Engineer: The surface this nanobody covers is a patch of helices and neighboring strands on bacterial holo-[acyl-carrier-protein] synthase.

The target sequence is: MFSVGTDIVAISRISEELAERILSEEEKKIYNSFKSVKRKKEFVAGRFAAKEAFIKAYGEKNLDFKKIEFLKDENGKPIPGKKLKKLLNDIELQVSISHEKEYAIAVVIVLRRDEK

The starting nanobody is: QVQLVESGGGLVQAGDSLRLSCAASGRTPLNSADGWFRQALGKEREFVAVINLIFLENYYTDSVKGRFTISRDNAKNTVYLQMNSLKPEDTAVYYCARGRGSSTRLYLEEEEVDYWGQGTQVTVSS

Structure prediction before any mutation:
Amino acid sequence: MFSVGTDIVAISRISEELAERILSEEEKKIYNSFKSVKRKKEFVAGRFAAKEAFIKAYGEKNLDFKKIEFLKDENGKPIPGKKLKKLLNDIELQVSISHEKEYAIAVVIVLRRDEK
Amino acid sequence: QVQLVESGGGLVQAGDSLRLSCAASGRTPLNSADGWFRQALGKEREFVAVINLIFLENYYTDSVKGRFTISRDNAKNTVYLQMNSLKPEDTAVYYCARGRGSSTRLYLEEEEVDYWGQGTQVTVSS
């Protein structure tokens, strides 16, 4: 069974305080690798949107944002990190993040399989 | 369970000030949006003000901008509504509300409210 979540966030709402409150230690390493404030804000907006989209798809309201970890592959594509994989047990996840000037959007698809 | 308890309502004259308080029990979630609605006699309940706790943003309905200020005391787990330059049109029962903050909307909709206070009457005579 597929569950889908989506979220959109205004990049202007992103602050350094928000980044500190929601990013995991591994996500902070990516965040700190950017030199421009603009790119840092885009990154945080994208990760926040992805974490919100995951919560909507997964259906659990009280998750720690830092455990909903999205890292990146060699092409920059968002992928689940170790903390999120621990949460996902028998659940598969796909995530996509996009942004344009003012907004970031994320889509998360969660597949729950009836397997042994 | 969260309980929200309002206080500070009363009868005042136009131009006066009042401060409403909303004390919340229990722990406040990171993505909480705490705010105020009001309901005048014979009218639907309407949004007044909200503070978004994840984004640390305040938002007001147009009719109260510049006159009302929402704030929060984290140590007391209490949200305040400072109401200045009160008008007879502000007469209503004021309700404290807690819901989940929106990523795109700045205001809080009734359908998003998880917990309501009992209400406190504010009456502004001309």

Numbering runs sequentially along each chain, with no antibody scheme. How does the binder sit?

Analyst: Its CDR2 lies against the target's helices, CDR3 reaches the strand around target Val9, and CDR1 touches target Phe65. All structures and binding outcomes here are computer predictions, not measurements.

Engineer: What does Glu57Arg/Thr104Asp do?

Analyst: It underperforms the starting design in silico, with no reliable pose. Glu57 in CDR2 forms a salt bridge with target Arg13, so arginine probably turns attraction into repulsion. In CDR3, aspartate puts a charge where Thr104 rests against hydrophobic target Ile8. Either could hurt.

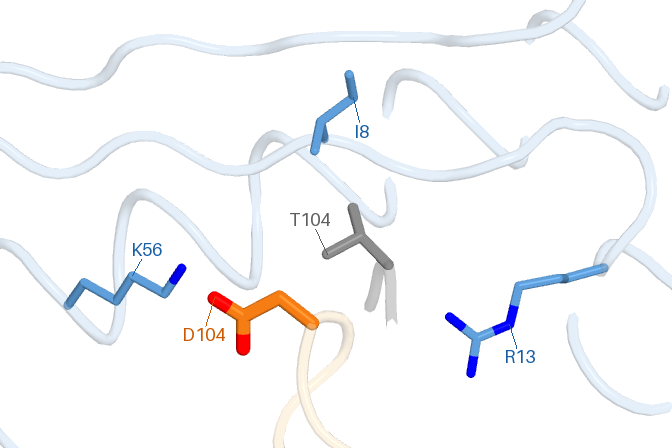
Thr104Asp near target Ile8, Arg13 and Lys56, with the old side chain gray, the new one orange and target residues blue. Each close-up shows one of several predicted models, with close polar atoms joined by dashes; the text counts only contacts that most of the models share.

Engineer: And Asn31Thr/Leu106Met?

Analyst: Predicted affinity falls, and the binder's placement becomes uncertain. Asn31 in CDR1 only grazes target Glu52, as Leu106 in CDR3 does target Arg13. Such faint contacts don't explain the loss.

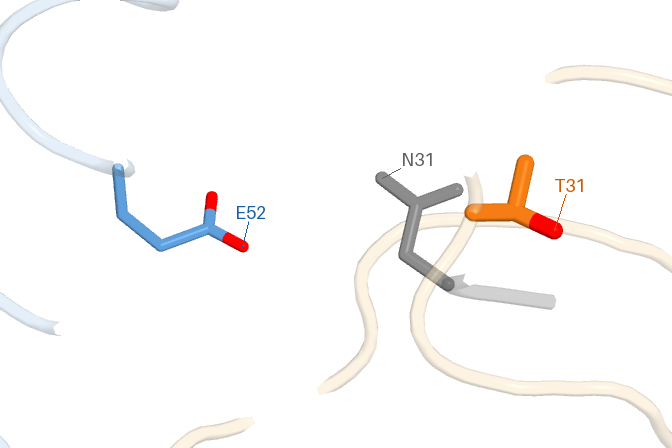
Asn31Thr beside target Glu52.

Engineer: How about Phe55Asn/Thr104Lys?

Analyst: This is expected to be a weaker binder, without a dependable pose. The ring of Phe55 in CDR2 nestles among target Val9, Arg13, Leu18 and Phe48, a largely hydrophobic site that small, polar asparagine would fill poorly. Lysine also brings a charge toward target Ile8.

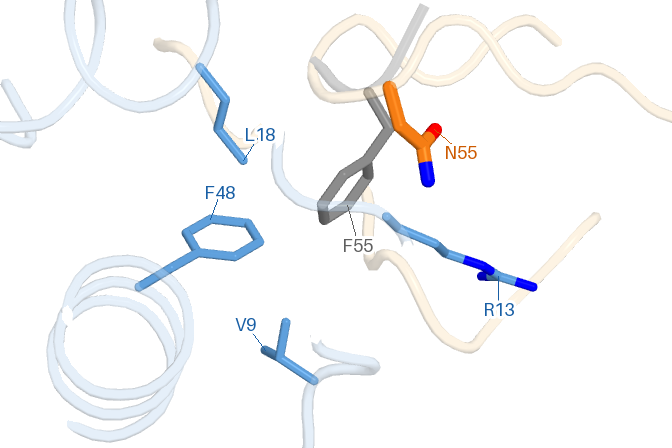
Phe55Asn among target Val9, Arg13, Leu18 and Phe48.

Engineer: What happens with Leu53Val/Thr104Ser?

Analyst: The variant underperforms in silico and has no trustworthy placement. Leu53 in CDR2 makes a backbone hydrogen bond to target Arg21, which a branched valine might disturb by reshaping the loop. Serine removes a methyl group near target Ile8. Their effects can't be separated.

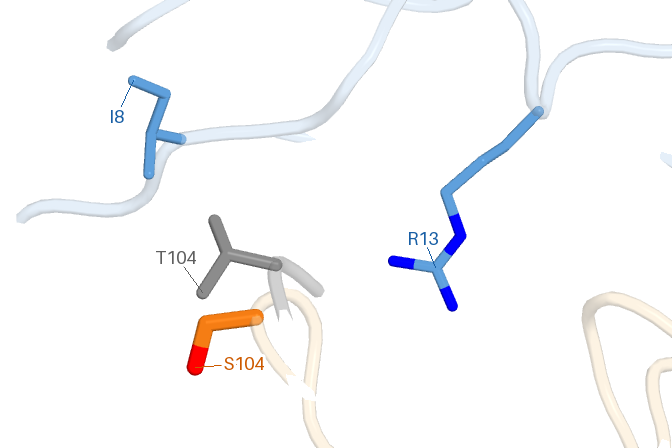
Thr104Ser near target Ile8 and Arg13.

Engineer: What about Ser103Ile/Leu106Arg?

Analyst: Predicted affinity drops, and no clear pose emerges. Ser103 in CDR3 hydrogen-bonds to target Asp7 and lies against target Val9. Isoleucine has no hydroxyl for that bond, while Arg106 would add positive charge near target Arg13.

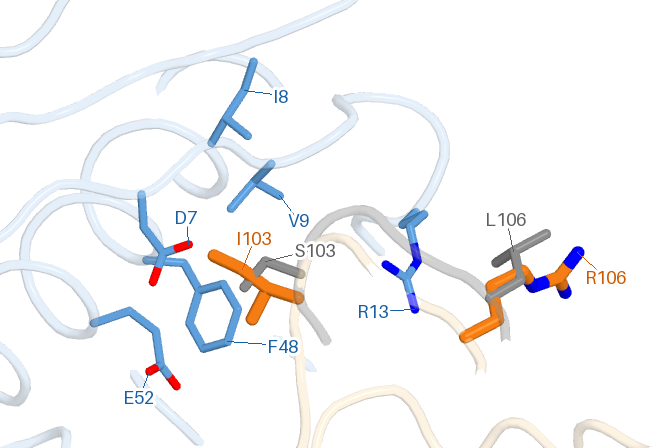
Ser103Ile/Leu106Arg with target Asp7, Val9, Arg13 and Glu52.

Engineer: And Ser103Leu/Leu106Thr?

Analyst: It too is expected to bind more weakly, with its position unresolved. Threonine adds no charge near target Arg13, but leucine again removes the hydrogen bond donor facing target Asp7. That shared loss suggests binder position 103 needs a polar group.

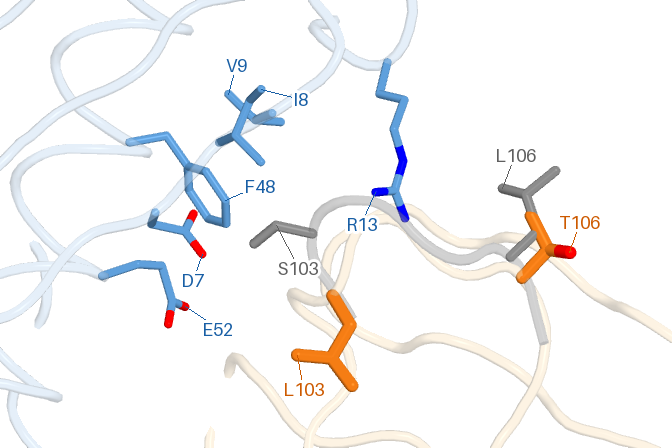
Ser103Leu/Leu106Thr with target Asp7, Val9, Arg13 and Glu52.

Engineer: Does Phe55Leu/Leu106Met change anything?

Analyst: It underperforms in silico, again lacking a credible pose. Leucine stays hydrophobic but may not match the ring's broad contact with target Leu18 and Phe48. Met106 also appears in an earlier weaker variant, so it could share the blame.

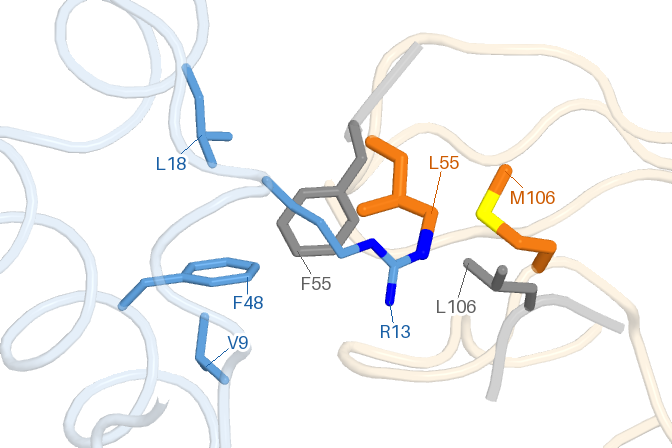
Phe55Leu/Leu106Met with target Val9, Arg13, Leu18 and Phe48.

Engineer: How does Leu56Asp/Thr104Gln fare?

Analyst: Predicted affinity declines, and the docking is uncertain. Leu56 in CDR2 just brushes target Arg21, and although aspartate could in principle pair with it, no benefit shows. Glutamine may be too long for the space beside target Ile8.

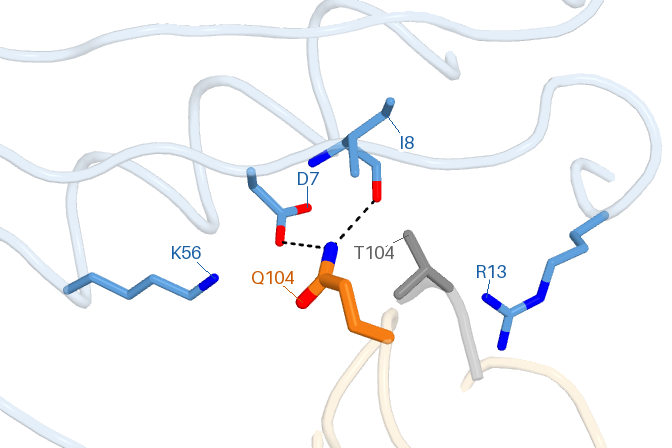
Thr104Gln near target Asp7, Ile8, Arg13 and Lys56.

Engineer: And Leu56Ser/Ser103Asn?

Analyst: It outperforms the starting design by a wide margin in silico and becomes the current lead. Ser56 turns a glancing contact with target Arg21 into a hydrogen bond. Asn103 keeps serine's links to target Asp7, Val9 and Arg13, adds a hydrogen bond to target Glu52, touches target Phe48 and pairs backbone to backbone with target Ala10. Its longer amide plausibly lets it span both acids. Binder Asn31 also gains a hydrogen bond to target Glu52. Neither mutation can take sole credit.

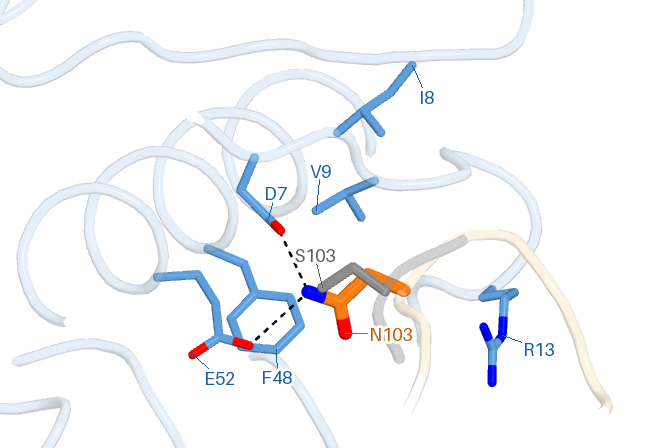
Ser103Asn with target Asp7, Val9, Arg13, Phe48 and Glu52.

Engineer: From that lead, what does Asn31Tyr/Ser56Ala do?

Analyst: Predicted affinity falls sharply, leaving no reliable pose. Alanine cannot keep Ser56's hydrogen bond to target Arg21. Tyrosine is probably too bulky where Asn31 bonds to target Glu52 and leans on target Phe65.

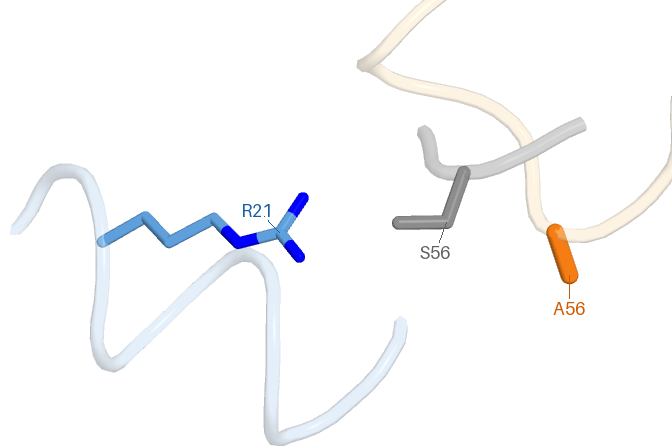
Ser56Ala beside target Arg21, with the variant laid onto the earlier design's pose.

Engineer: What about Thr104Ser/Leu106Pro?

Analyst: This is expected to be a stronger binder, and it becomes the current lead. Thr104 touches target Ile8, Val9, Ala10 and Tyr103, whereas Ser104 retains only target Ile8 and Tyr103. Pro106, like leucine, hardly reaches target Arg13. The contacts don't explain the gain, though proline might stiffen CDR3 usefully. Serine's earlier loss alongside Leu53Val suggests that its partner or the background matters.

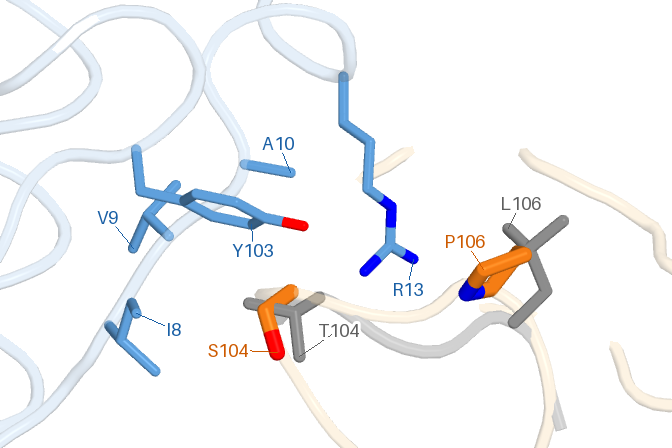
Thr104Ser/Leu106Pro with target Ile8, Val9, Ala10, Arg13 and Tyr103.

Engineer: And Leu30Ile/Ser56Pro?

Analyst: It badly underperforms the current lead in silico and can't be placed with confidence. Leu30 in CDR1 lies against target Arg21 and Phe65, a fit that isoleucine's different branching may spoil. Proline removes the hydroxyl that bonds to target Arg21 and may distort CDR2.

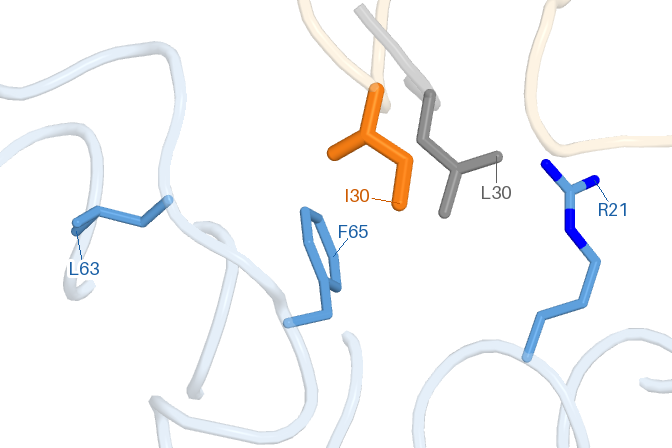
Leu30Ile near target Arg21, Leu63 and Phe65.

Engineer: How does Leu53Ile/Ile54Val compare?

Analyst: Predicted affinity drops steeply, and the pose shifts. Both CDR2 residues trade backbone hydrogen bonds to target Arg21 for bonds to target Ser15. Ile53 now touches target Glu17 and Arg21, while the shorter Val54 keeps target Leu18 and Phe48 but loses target Ile22 and Phe65. Binder Phe55 leaves target Leu18 and Phe48, and binder Asn31 leaves target Phe65. New contacts from binder Ser56 to target Arg13 and Ser15 apparently can't replace that hydrophobic fit.

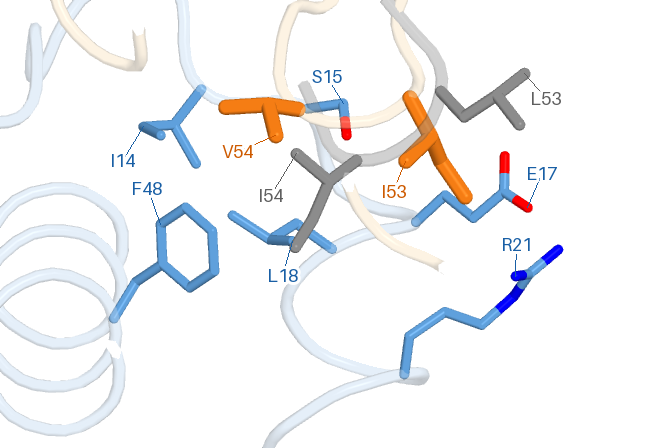
Leu53Ile/Ile54Val near target Ser15, Glu17, Leu18, Arg21 and Phe48, with the old binder laid onto the new pose.

Engineer: What does Leu30Arg/Ser104Asn do?

Analyst: It is expected to be a much weaker binder, with no settled pose. Arg30 would put positive charge beside target Arg21 and replace leucine's hydrophobic contact with target Phe65. Asparagine adds bulk near target Ile8 and Tyr103.

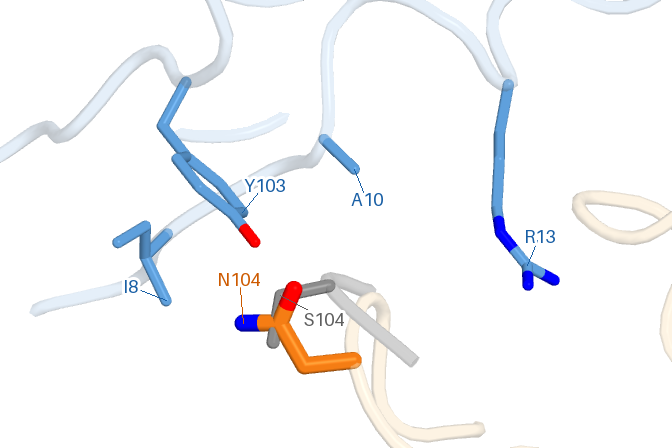
Ser104Asn with target Ile8, Ala10, Arg13 and Tyr103.

Engineer: And Leu30Ile/Ser104Asn?

Analyst: This also underperforms heavily in silico, though it has a pose. Ile30 still touches target Phe65 but loses target Arg21, while Asn104 keeps serine's neighbors, target Ile8 and Tyr103. The lost contact may matter, but hardly explains so large a drop.

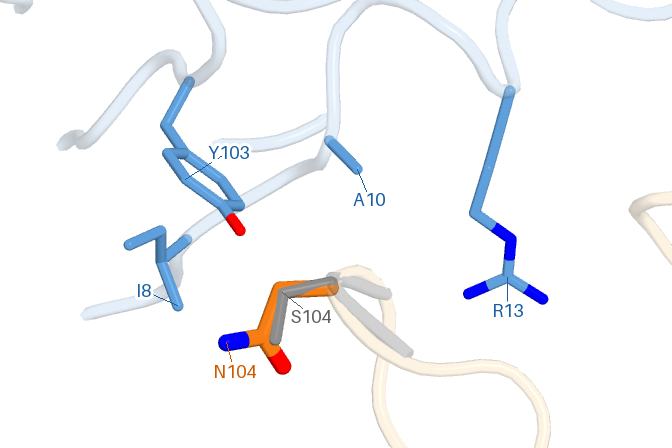
Ser104Asn near target Ile8, Ala10, Arg13 and Tyr103.

Engineer: What about Leu30Met/Arg105Ile?

Analyst: Predicted affinity falls. Met30 likewise holds target Phe65 and lets go of target Arg21, hinting that leucine's shape suits this spot. In CDR3, Ile105 preserves arginine's backbone hydrogen bond to target Arg13, but nearby Asn103 loses its bond to target Glu52.

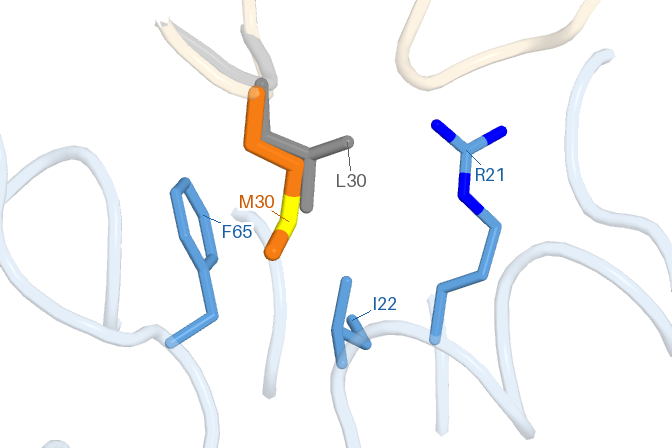
Leu30Met with target Arg21, Ile22 and Phe65.

Engineer: How does Pro29Leu/Ser32Asp/Asn52Arg fare?

Analyst: Predicted affinity rises, making this the current lead. In CDR1, Pro29 has no lasting target contact, whereas Leu29 reaches the loop at target Lys61 and Asn62. Binder Asp114 in CDR3 gains a salt bridge to that lysine. Binder position 32 stays out of steady contact. In CDR2, Arg52 replaces a marginal contact with a like charge near target Arg13, normally unfavorable. The new loop contacts may outweigh that, though no mutation is isolated.

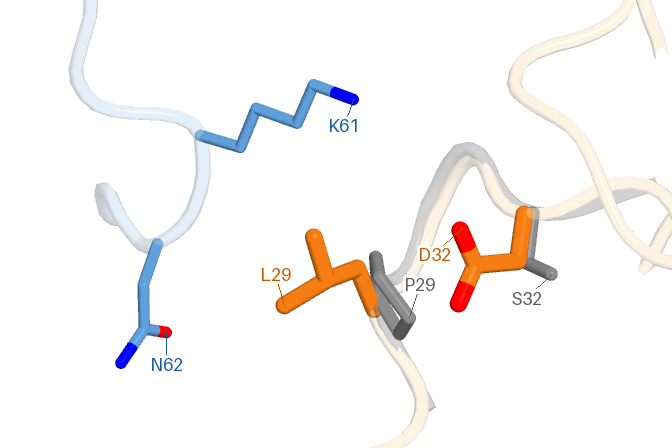
Pro29Leu/Ser32Asp with target Lys61 and Asn62.

Engineer: And Asn103Tyr/Ser104Trp?

Analyst: It is expected to be a far weaker binder, and no convincing pose remains. Tyrosine is unlikely to reproduce Asn103's bonds to target Asp7 and Glu52, and tryptophan probably crowds target Ile8 and Tyr103. The large rings may force CDR3 off the strand.

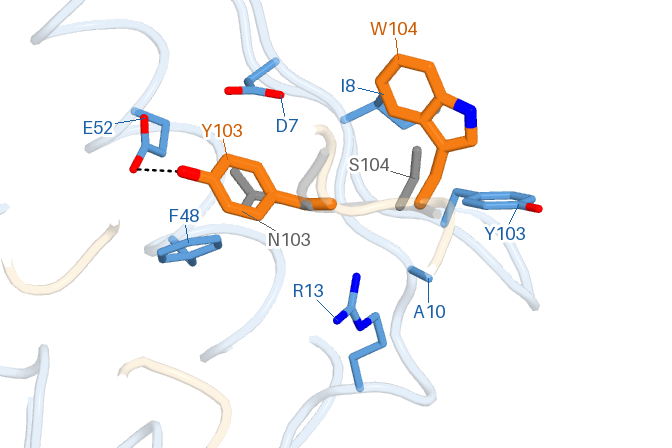
Asn103Tyr/Ser104Trp with target Asp7, Ile8, Phe48, Glu52 and Tyr103.

Engineer: Which design comes out best overall?

Analyst: The one carrying Pro29Leu/Ser32Asp/Asn52Arg/Leu56Ser/Ser103Asn/Thr104Ser/Leu106Pro. It far outperforms the starting design in silico and has a confidently predicted interface.

Its sequence is: QVQLVESGGGLVQAGDSLRLSCAASGRTLLNDADGWFRQALGKEREFVAVIRLIFSENYYTDSVKGRFTISRDNAKNTVYLQMNSLKPEDTAVYYCARGRGSNSRPYLEEEEVDYWGQGTQVTVSS

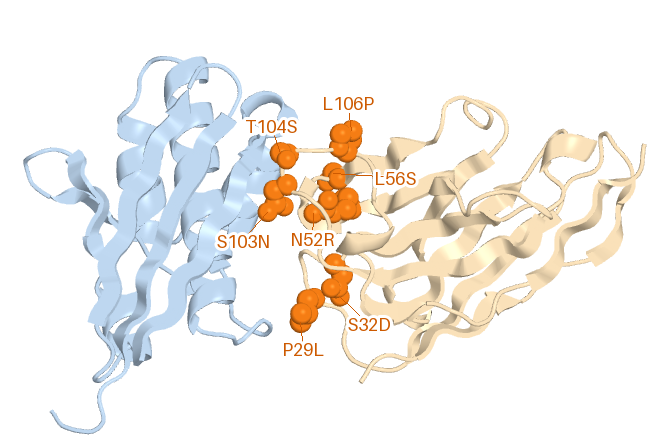
The final complex, with the target pale blue, the binder pale orange and side chains that differ from the start as orange spheres.

Engineer: So what does this target want from a binder?

Analyst: The predictions favor a hydrophobic center ringed by well-placed polar groups. Binder Ile54 and aromatic Phe55 cover target Leu18 and Phe48, while binder Leu30 fits against target Arg21 and Phe65. Target Asp7 and Glu52 suit a compact hydrogen bond donor, binder Asn103, with binder Asn31 and Arg100 also engaging that glutamate. Target Arg21 suits the hydroxyl of binder Ser56 and the CDR2 backbone, and target Arg13 pairs with acidic binder Glu57. Binder position 104 does best with a small side chain beside target Ile8, and binder Leu29 and Asp114 extend the interface to target Lys61.

The predictions disfavor shrinking binder positions 54 and 55, replacing Leu30, removing the hydroxyl at 56, putting hydrophobic or aromatic groups at 103, and placing bulk or charge at 104. Because every variant combines mutations, each of these preferences is an inference.